Designing a Minibinder Against an NlpC/P60 Family Protein

A tyrosine in a surface loop is the landmark of this site on an NlpC/P60 family protein from Anoxybacillus flavithermus. The binder is a helical protein of 81 residues. All structures and binding effects described here are computed, and none is measured.

Target sequence: MAEAHKVIGTPYRTGGTTPKGFDCSGFVSYTYKKIGVSLPRSSGAMYTKGRPVSLNQLAPGDLLFFKTSKHKGISHVAIYIGKNRMIHATYKGVKVDSIHQSYWKQRFVGAKRL

Starting binder: SRALRELRSIFSELSDRDVRIIHRNSMTFVAEMKALGEEYTDDDIEDFVEPVLPAFDIEESNPDYGRMKRDFMRLLRRLIQ

Predicted complex (target, then binder):
């Protein structure tokens, strides 16, 4: 969690995996690599890892997956940080959002615990 | 640039800093779509636009949401062509 907060504000960059710029799965991959956990590069591949977690059992570190396209599968991933908040790479940069924000709530697919 | 001025007009309530971020991400997206040539669709444009809006706290409850989304998509479509 501390590593994710250190990169708040980092710009969005398609294909980005470093603090010079992140996309959604690049940010998650970077954060988990810092604590010795290797994850696949894409959000879809990440969704195949870990075990499913219900919304009422979320714990900090759980991965939240979203479908941001009507015609494609999993396309966004965030890290749950407790208190109904998540940290993720957005087009405004790495930021904290409520999991109850309407846009994200409507597009939520599932949570995974590594 | 003309694209930046149009984005300022579309997103007149956002700070100059936020409009410049949108502009940078939009120009990257436009370049990516041009590289695809005729293989992009309006769905690709919408897939970019829809997450940009809530990233800047522009939610569907905003009375100008429909106009902003429509104008943003129209601008991007023109820039890609």
């Amino acid at each position: 969690m501390a590593e994710a907060h250190k990169v708040i504000g980092t710009p969005y960059r398609t294909g980005g995996t470093t603090p010079k710029g992140f996309d959604c799965s690049g940010f998650v991959s970077y954060t988990y690599k810092k604590i010795g956990v290797s994850l696949p590069r894409s959000s879809g591949a990440m969704y195949t890892k870990g075990r499913p977690v219900s919304l009422n059992q979320l714990a900090p570190g759980d991965l939240l997956f979203f479908k941001t396209s009507k015609h494609k599968g999993i396309s966004h991933v965030a890290i749950y940080i407790g208190k109904n908040r998540m940290i993720h790479a957005t087009y405004k940069g790495v930021k904290v959002d409520s999991i109850h924000q309407s846009y994200w709530k409507q597009r939520f697919v599932g949570a995974k615990r590594l | 640039s003309r694209a930046l001025r149009e984005l300022r007009s579309i997103f007149s309530e956002l700070s100059d800093r936020d409009v410049r971020i949108i502009h940078r991400n939009s120009m990257t997206f436009v370049a990516e779509m041009k590289a695809l040539g005729e293989e992009y669709t309006d769905d690709d444009i919408e897939d970019f636009v829809e997450p940009v809006l809530p990233a800047f706290d522009i939610e569907e409850s905003n009375p100008d949401y429909g106009r902003m989304k429509r104008d943003f998509m129209r601008l991007l479509r023109r820039l890609i062509q």

That tyrosine is the target's Tyr91, and the binder initially meets it with its second and third helices. Swaps are always in the binder. Each variant is built from and compared with the current lead, which at first is the starting design.

What happens when glutamate 50 goes to isoleucine and phenylalanine 56 to lysine, both in helix 3?

Result: The pair is predicted to be very harmful. In the current lead, Glu50 forms a salt bridge with the target's Arg107, and Phe56 lies against its Tyr91 and Lys92. Isoleucine cannot pair with a charge, and lysine brings like charge toward Lys92. Either could matter, but the variant has no reliable pose to inspect.

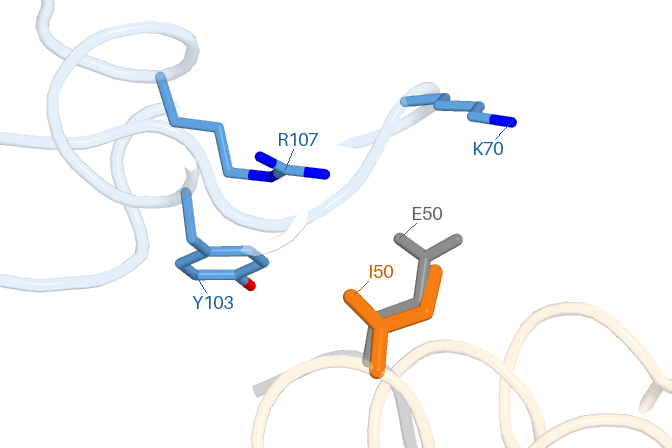
Glutamate 50 to isoleucine, overlaid on the earlier pose near Lys70, Tyr103 and Arg107, with the old side chain gray, the new one orange and target residues blue. The close-ups each come from a single predicted structure, whose polar contacts are dashed; the text goes by what most predictions agree on, which may be fewer bonds.

How does the binder fare with aspartate 18 to threonine in helix 2 and alanine 55 to valine in helix 3?

Result: This is computed to be strongly unfavorable, and the binder's placement becomes uncertain. Threonine cannot keep Asp18's salt bridge to the target's Lys92, while branched valine may be too bulky where Ala55 rests on Tyr91.

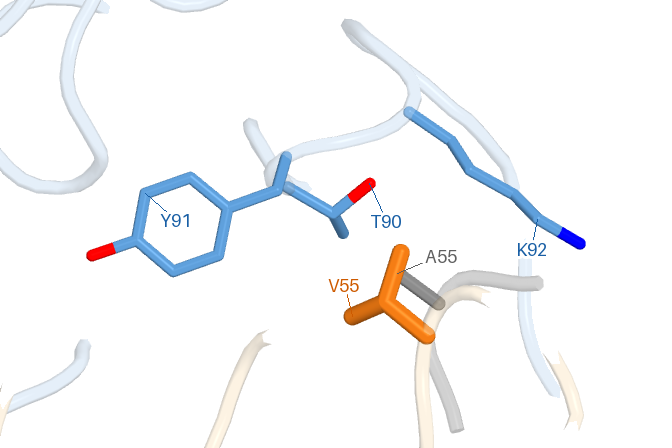
Alanine 55 to valine, with target residues Thr90, Tyr91 and Lys92.

What follows from glutamate 32 to glutamine in helix 2 and phenylalanine 48 to lysine in helix 3?

Result: The predicted harm is large. Position 32 grazes the target's Thr14 before and after. Lys48 still touches Tyr91, but a flexible, charged chain may be a poor substitute for an aromatic ring. The binder's Asp57 gains a salt bridge to the target's Lys95 while nearing the like-charged Asp97.

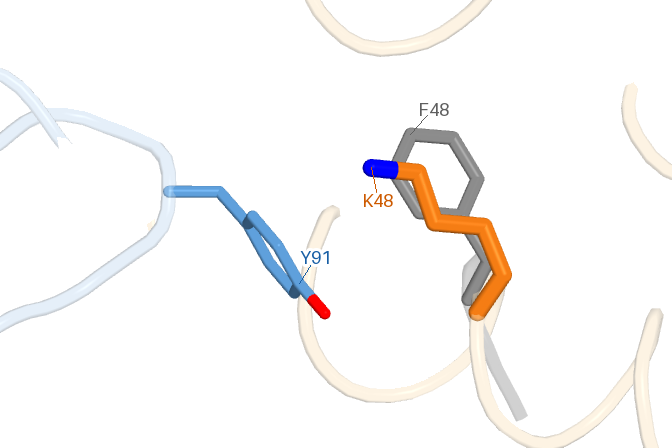
Phenylalanine 48 to lysine, with the target's Tyr91.

What about asparagine 25 to lysine in helix 2, with proline 54 to aspartate in helix 3?

Result: Together they are computed to be highly unfavorable, leaving no trustworthy pose. Asn25 lies against the target's Tyr91 and hydrogen-bonds to its backbone, a fit that the longer lysine may miss. Aspartate puts a charge where Pro54 offers a nonpolar surface to Tyr103.

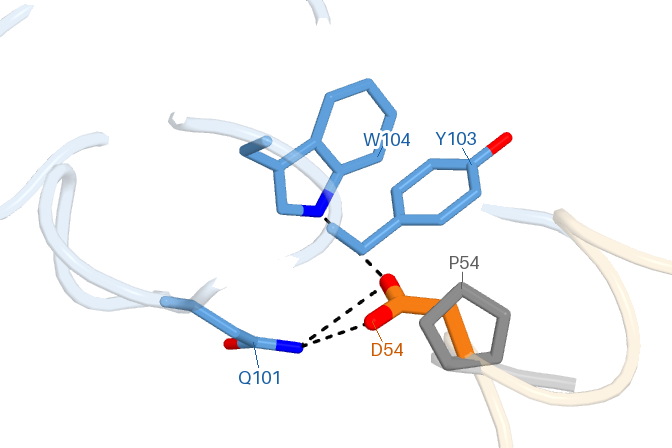
Proline 54 to aspartate, with target residues Gln101, Tyr103 and Trp104.

What is the effect of asparagine 25 to aspartate plus phenylalanine 56 to arginine?

Result: The swaps are predicted to be very harmful, and the complex cannot be modelled with confidence. Aspartate resembles asparagine in shape but lacks its hydrogen-bond donor, which the backbone of the target's Tyr91 may need. Arginine also replaces a ring with a positive charge beside Lys92.

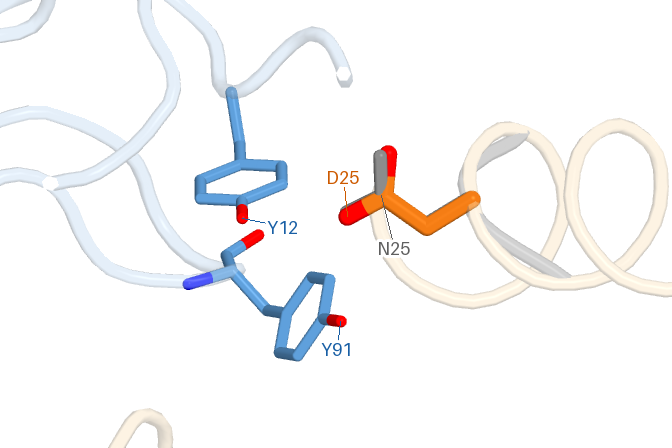
Asparagine 25 to aspartate, overlaid on the earlier pose with the target's Tyr12 and Tyr91.

How do aspartate 47 to glutamate and glutamate 50 to lysine, both in helix 3, turn out?

Result: The computed effect is strongly unfavorable. Glu47 keeps the hydrogen bond to the target's Ser69 and adds one to the Lys70 backbone, but loses the salt bridge to Lys72. Lys50 turns attraction to Arg107 into likely repulsion. The binder's Asp43 also loses hold of the target's His71.

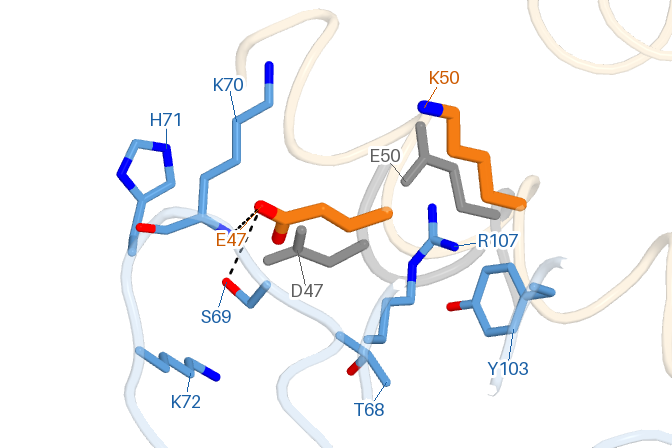
Aspartate 47 to glutamate and glutamate 50 to lysine, with target residues including Ser69, Lys70, Lys72 and Arg107.

What comes of proline 51 to aspartate and valine 52 to isoleucine, neighbors in helix 3?

Result: They are predicted to be severely harmful, with no dependable pose. Pro51 nestles against the target's Tyr91 and Tyr103, and Val52 against Tyr91. Burying a short acid among these rings may be costly, and isoleucine may add crowding.

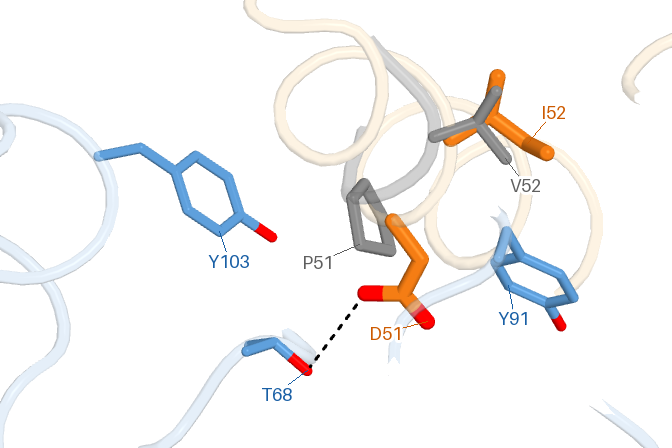
Proline 51 to aspartate and valine 52 to isoleucine, with the target's Thr68, Tyr91 and Tyr103.

Where do aspartate 47 to asparagine and glutamate 50 to aspartate leave the binder?

Result: These swaps are computed to be very unfavorable. Neutral Asn47 still touches the target's Ser69, but its hydrogen bond and the Lys72 salt bridge are gone. Asp50 rests on Tyr103, apparently too short to reach Arg107. Both charge and reach seem to count along this edge.

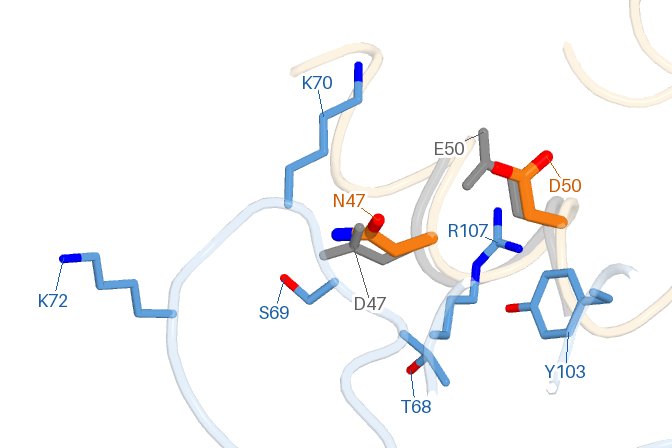
Aspartate 47 to asparagine and glutamate 50 to aspartate, with target residues including Ser69, Lys72, Tyr103 and Arg107.

What happens with proline 51 to tryptophan and, in the loop after helix 3, glutamate 59 to histidine?

Result: The combination is predicted to be highly harmful, and no clear pose emerges. Glu59 only brushes the target's Gln101 and Ser102, so suspicion falls on the rigid tryptophan, which may not fit beside Tyr91 and Tyr103. Neither swap is tested alone.

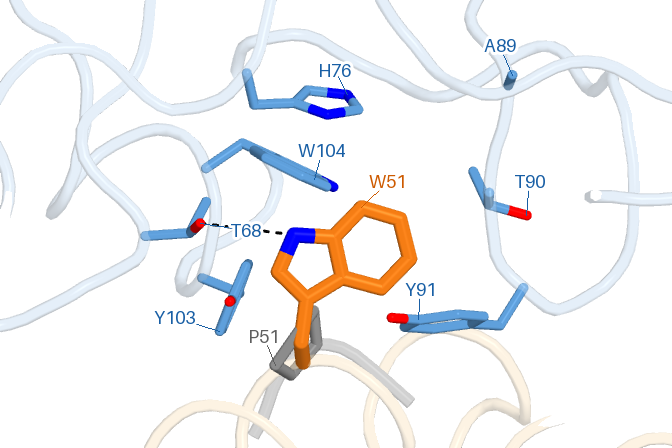
Proline 51 to tryptophan, with target residues including His76, Tyr91, Tyr103 and Trp104.

What does phenylalanine 56 to tryptophan do by itself?

Result: It is computed to be unfavorable. The larger ring still lies on the target's Tyr91 and Lys92, and the backbone of binder Pro54 gains a hydrogen bond to Gln101. However, Asp18 loses its salt bridge to Lys92 and Asn25 its packing on Tyr91, suggesting that the bulk displaces helix 2.

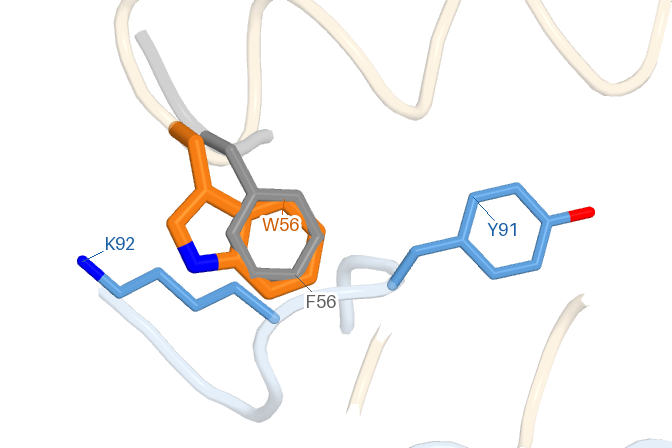
Phenylalanine 56 to tryptophan, with the target's Tyr91 and Lys92.

And aspartate 43 to asparagine, in helix 3?

Result: This swap is predicted to be harmless, though it brings no gain and is not kept. Both side chains touch and hydrogen-bond to the target's His71, so the charge appears dispensable.

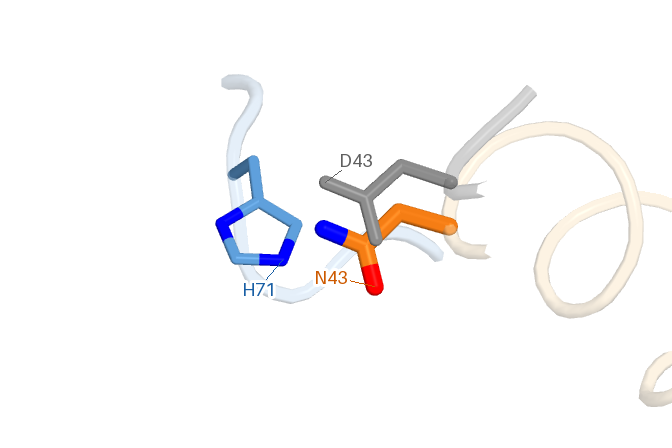
Aspartate 43 to asparagine, with the target's His71.

How does phenylalanine 56 to alanine compare with the current lead?

Result: Alone, it is predicted to be very harmful, and the pose becomes unreliable. A methyl group cannot cover the target's Tyr91 and Lys92 as the ring does. Given the tryptophan outcome, phenylalanine seems well sized for this position.

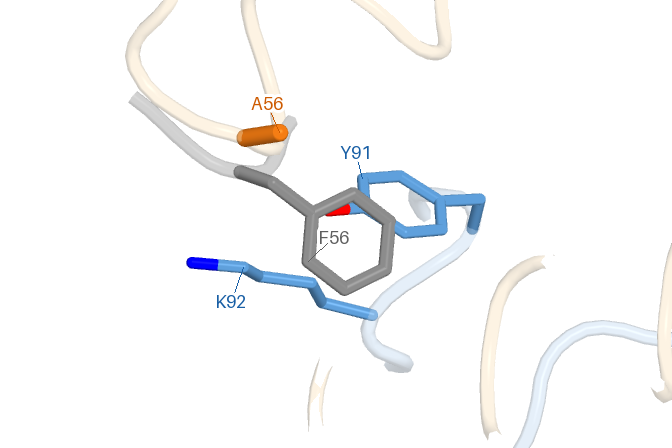
Phenylalanine 56 to alanine, with the target's Tyr91 and Lys92.

What follows from proline 54 to alanine, with aspartate 64 to glutamate in helix 4?

Result: The pair is computed to be favorable and becomes the current lead. Ala54 keeps the contact with the target's Tyr103 and adds a backbone hydrogen bond to Gln101, perhaps because removing proline relaxes the helix. Position 64 stays clear of the target, making alanine the likelier but unproven cause.

Elsewhere, binder Glu32 gains a hydrogen bond to Thr14, Asp57 pairs with Lys95 while approaching Asp97, and Phe56 slips off Tyr91.

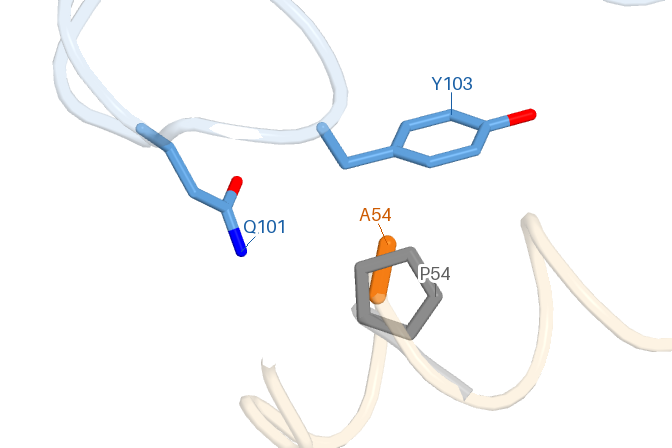
Proline 54 to alanine, with the target's Gln101 and Tyr103.

What about threonine 28 to aspartate and glutamate 32 to arginine, both in helix 2?

Result: These are predicted to be helpful, and both pass into the current lead. Position 28 goes from no lasting contact to grazing the target's Thr14, while position 32 trades its hydrogen bond to Thr14 for a light touch. The contacts do not explain the gain, although opposite charges one turn apart might steady the helix.

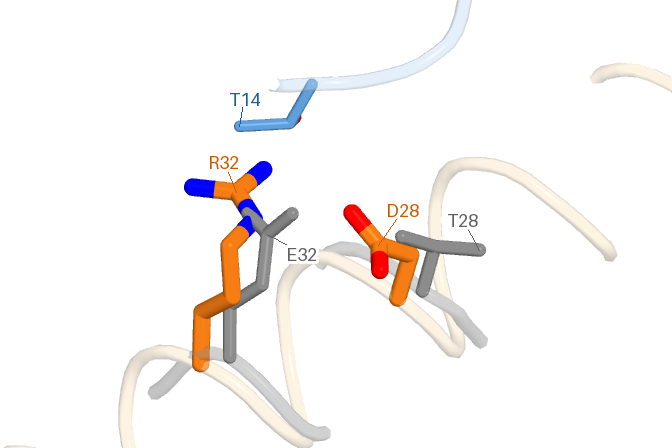
Threonine 28 to aspartate and glutamate 32 to arginine, with the target's Thr14.

What is the effect of proline 51 to lysine?

Result: The swap is computed to be favorable and joins the current lead. Lys51 keeps proline's contacts with the target's Tyr91 and Tyr103, extends to Thr68 and His76, and hydrogen-bonds to His76. A slender chain with a polar tip can plausibly thread past the rings where aspartate or tryptophan cannot.

Binder Asp28 now hydrogen-bonds to Thr14, Asp43 touches Lys70, and Asp47 shifts its hydrogen bond from Ser69 to the Lys70 backbone. Ala55 loses contact with Lys92.

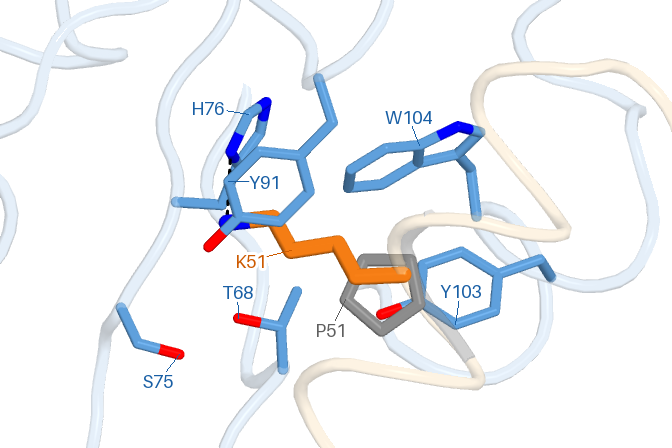
Proline 51 to lysine, with target residues including Thr68, His76, Tyr91 and Tyr103.

How do aspartate 43 to asparagine and alanine 54 to valine fare together?

Result: They are predicted to be harmless but no better, so neither is kept. Asn43 holds the target's His71 but leaves Lys70. Val54 touches Gln101, Tyr103 and Trp104 but lacks the backbone hydrogen bond to Gln101.

Binder Asp47, Glu50 and Glu59 gain polar contacts with Ser69, Lys70 and Gln101, respectively, while Asp18 loses its salt bridge to Lys92 and Ala55 its backbone bond to Lys95. Gains and losses seem to cancel.

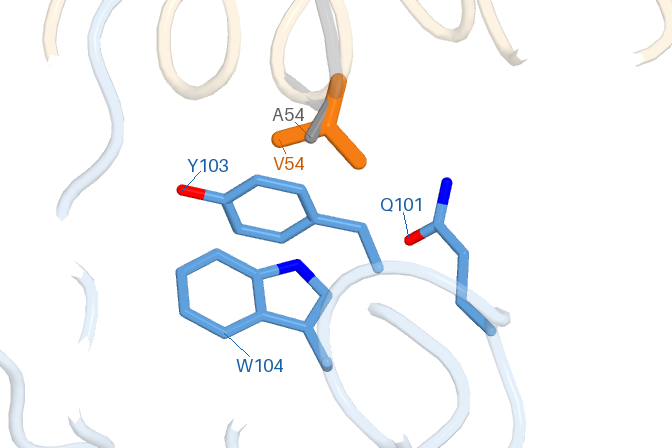
Alanine 54 to valine, with the target's Gln101, Tyr103 and Trp104.

The best design overall carries threonine 28 to aspartate, glutamate 32 to arginine, proline 51 to lysine, proline 54 to alanine and aspartate 64 to glutamate. It is computed to be far more favorable than the start, with a confidently modelled interface.

Final binder: SRALRELRSIFSELSDRDVRIIHRNSMDFVARMKALGEEYTDDDIEDFVEKVLAAFDIEESNPEYGRMKRDFMRLLRRLIQ

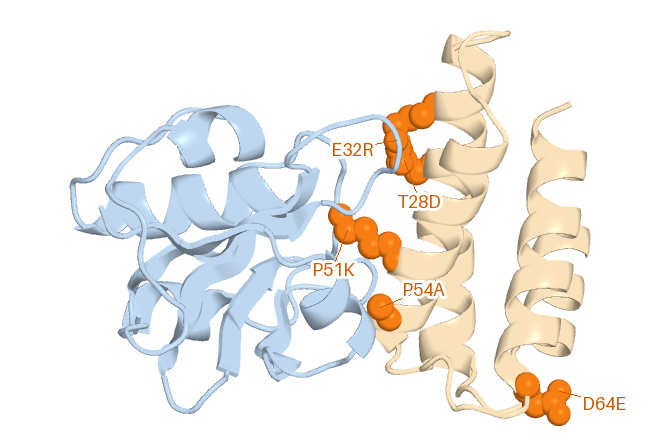
The final complex, with the target pale blue, the binder pale orange and the side chains that differ from the start as orange spheres.

The predictions favor surrounding the target's Tyr91 with binder Asn25, Phe48, Val52 and Ala55, with Phe56 against Lys92. They favor a long, flexible lysine at 51 to reach His76, and a small nonpolar residue at 54 against Tyr103. Around this core, acids at binder positions 18, 47 and 50 meet the target's Lys92, Lys70 and Arg107, while either aspartate or asparagine at 43 serves His71.

The clearest thing to avoid is shrinking or enlarging Phe56. Evidence from paired swaps also argues against charge at 25, 48 or 56, aspartate at 51 or 54, tryptophan at 51, and removing or shortening the acids that face the target's basic residues.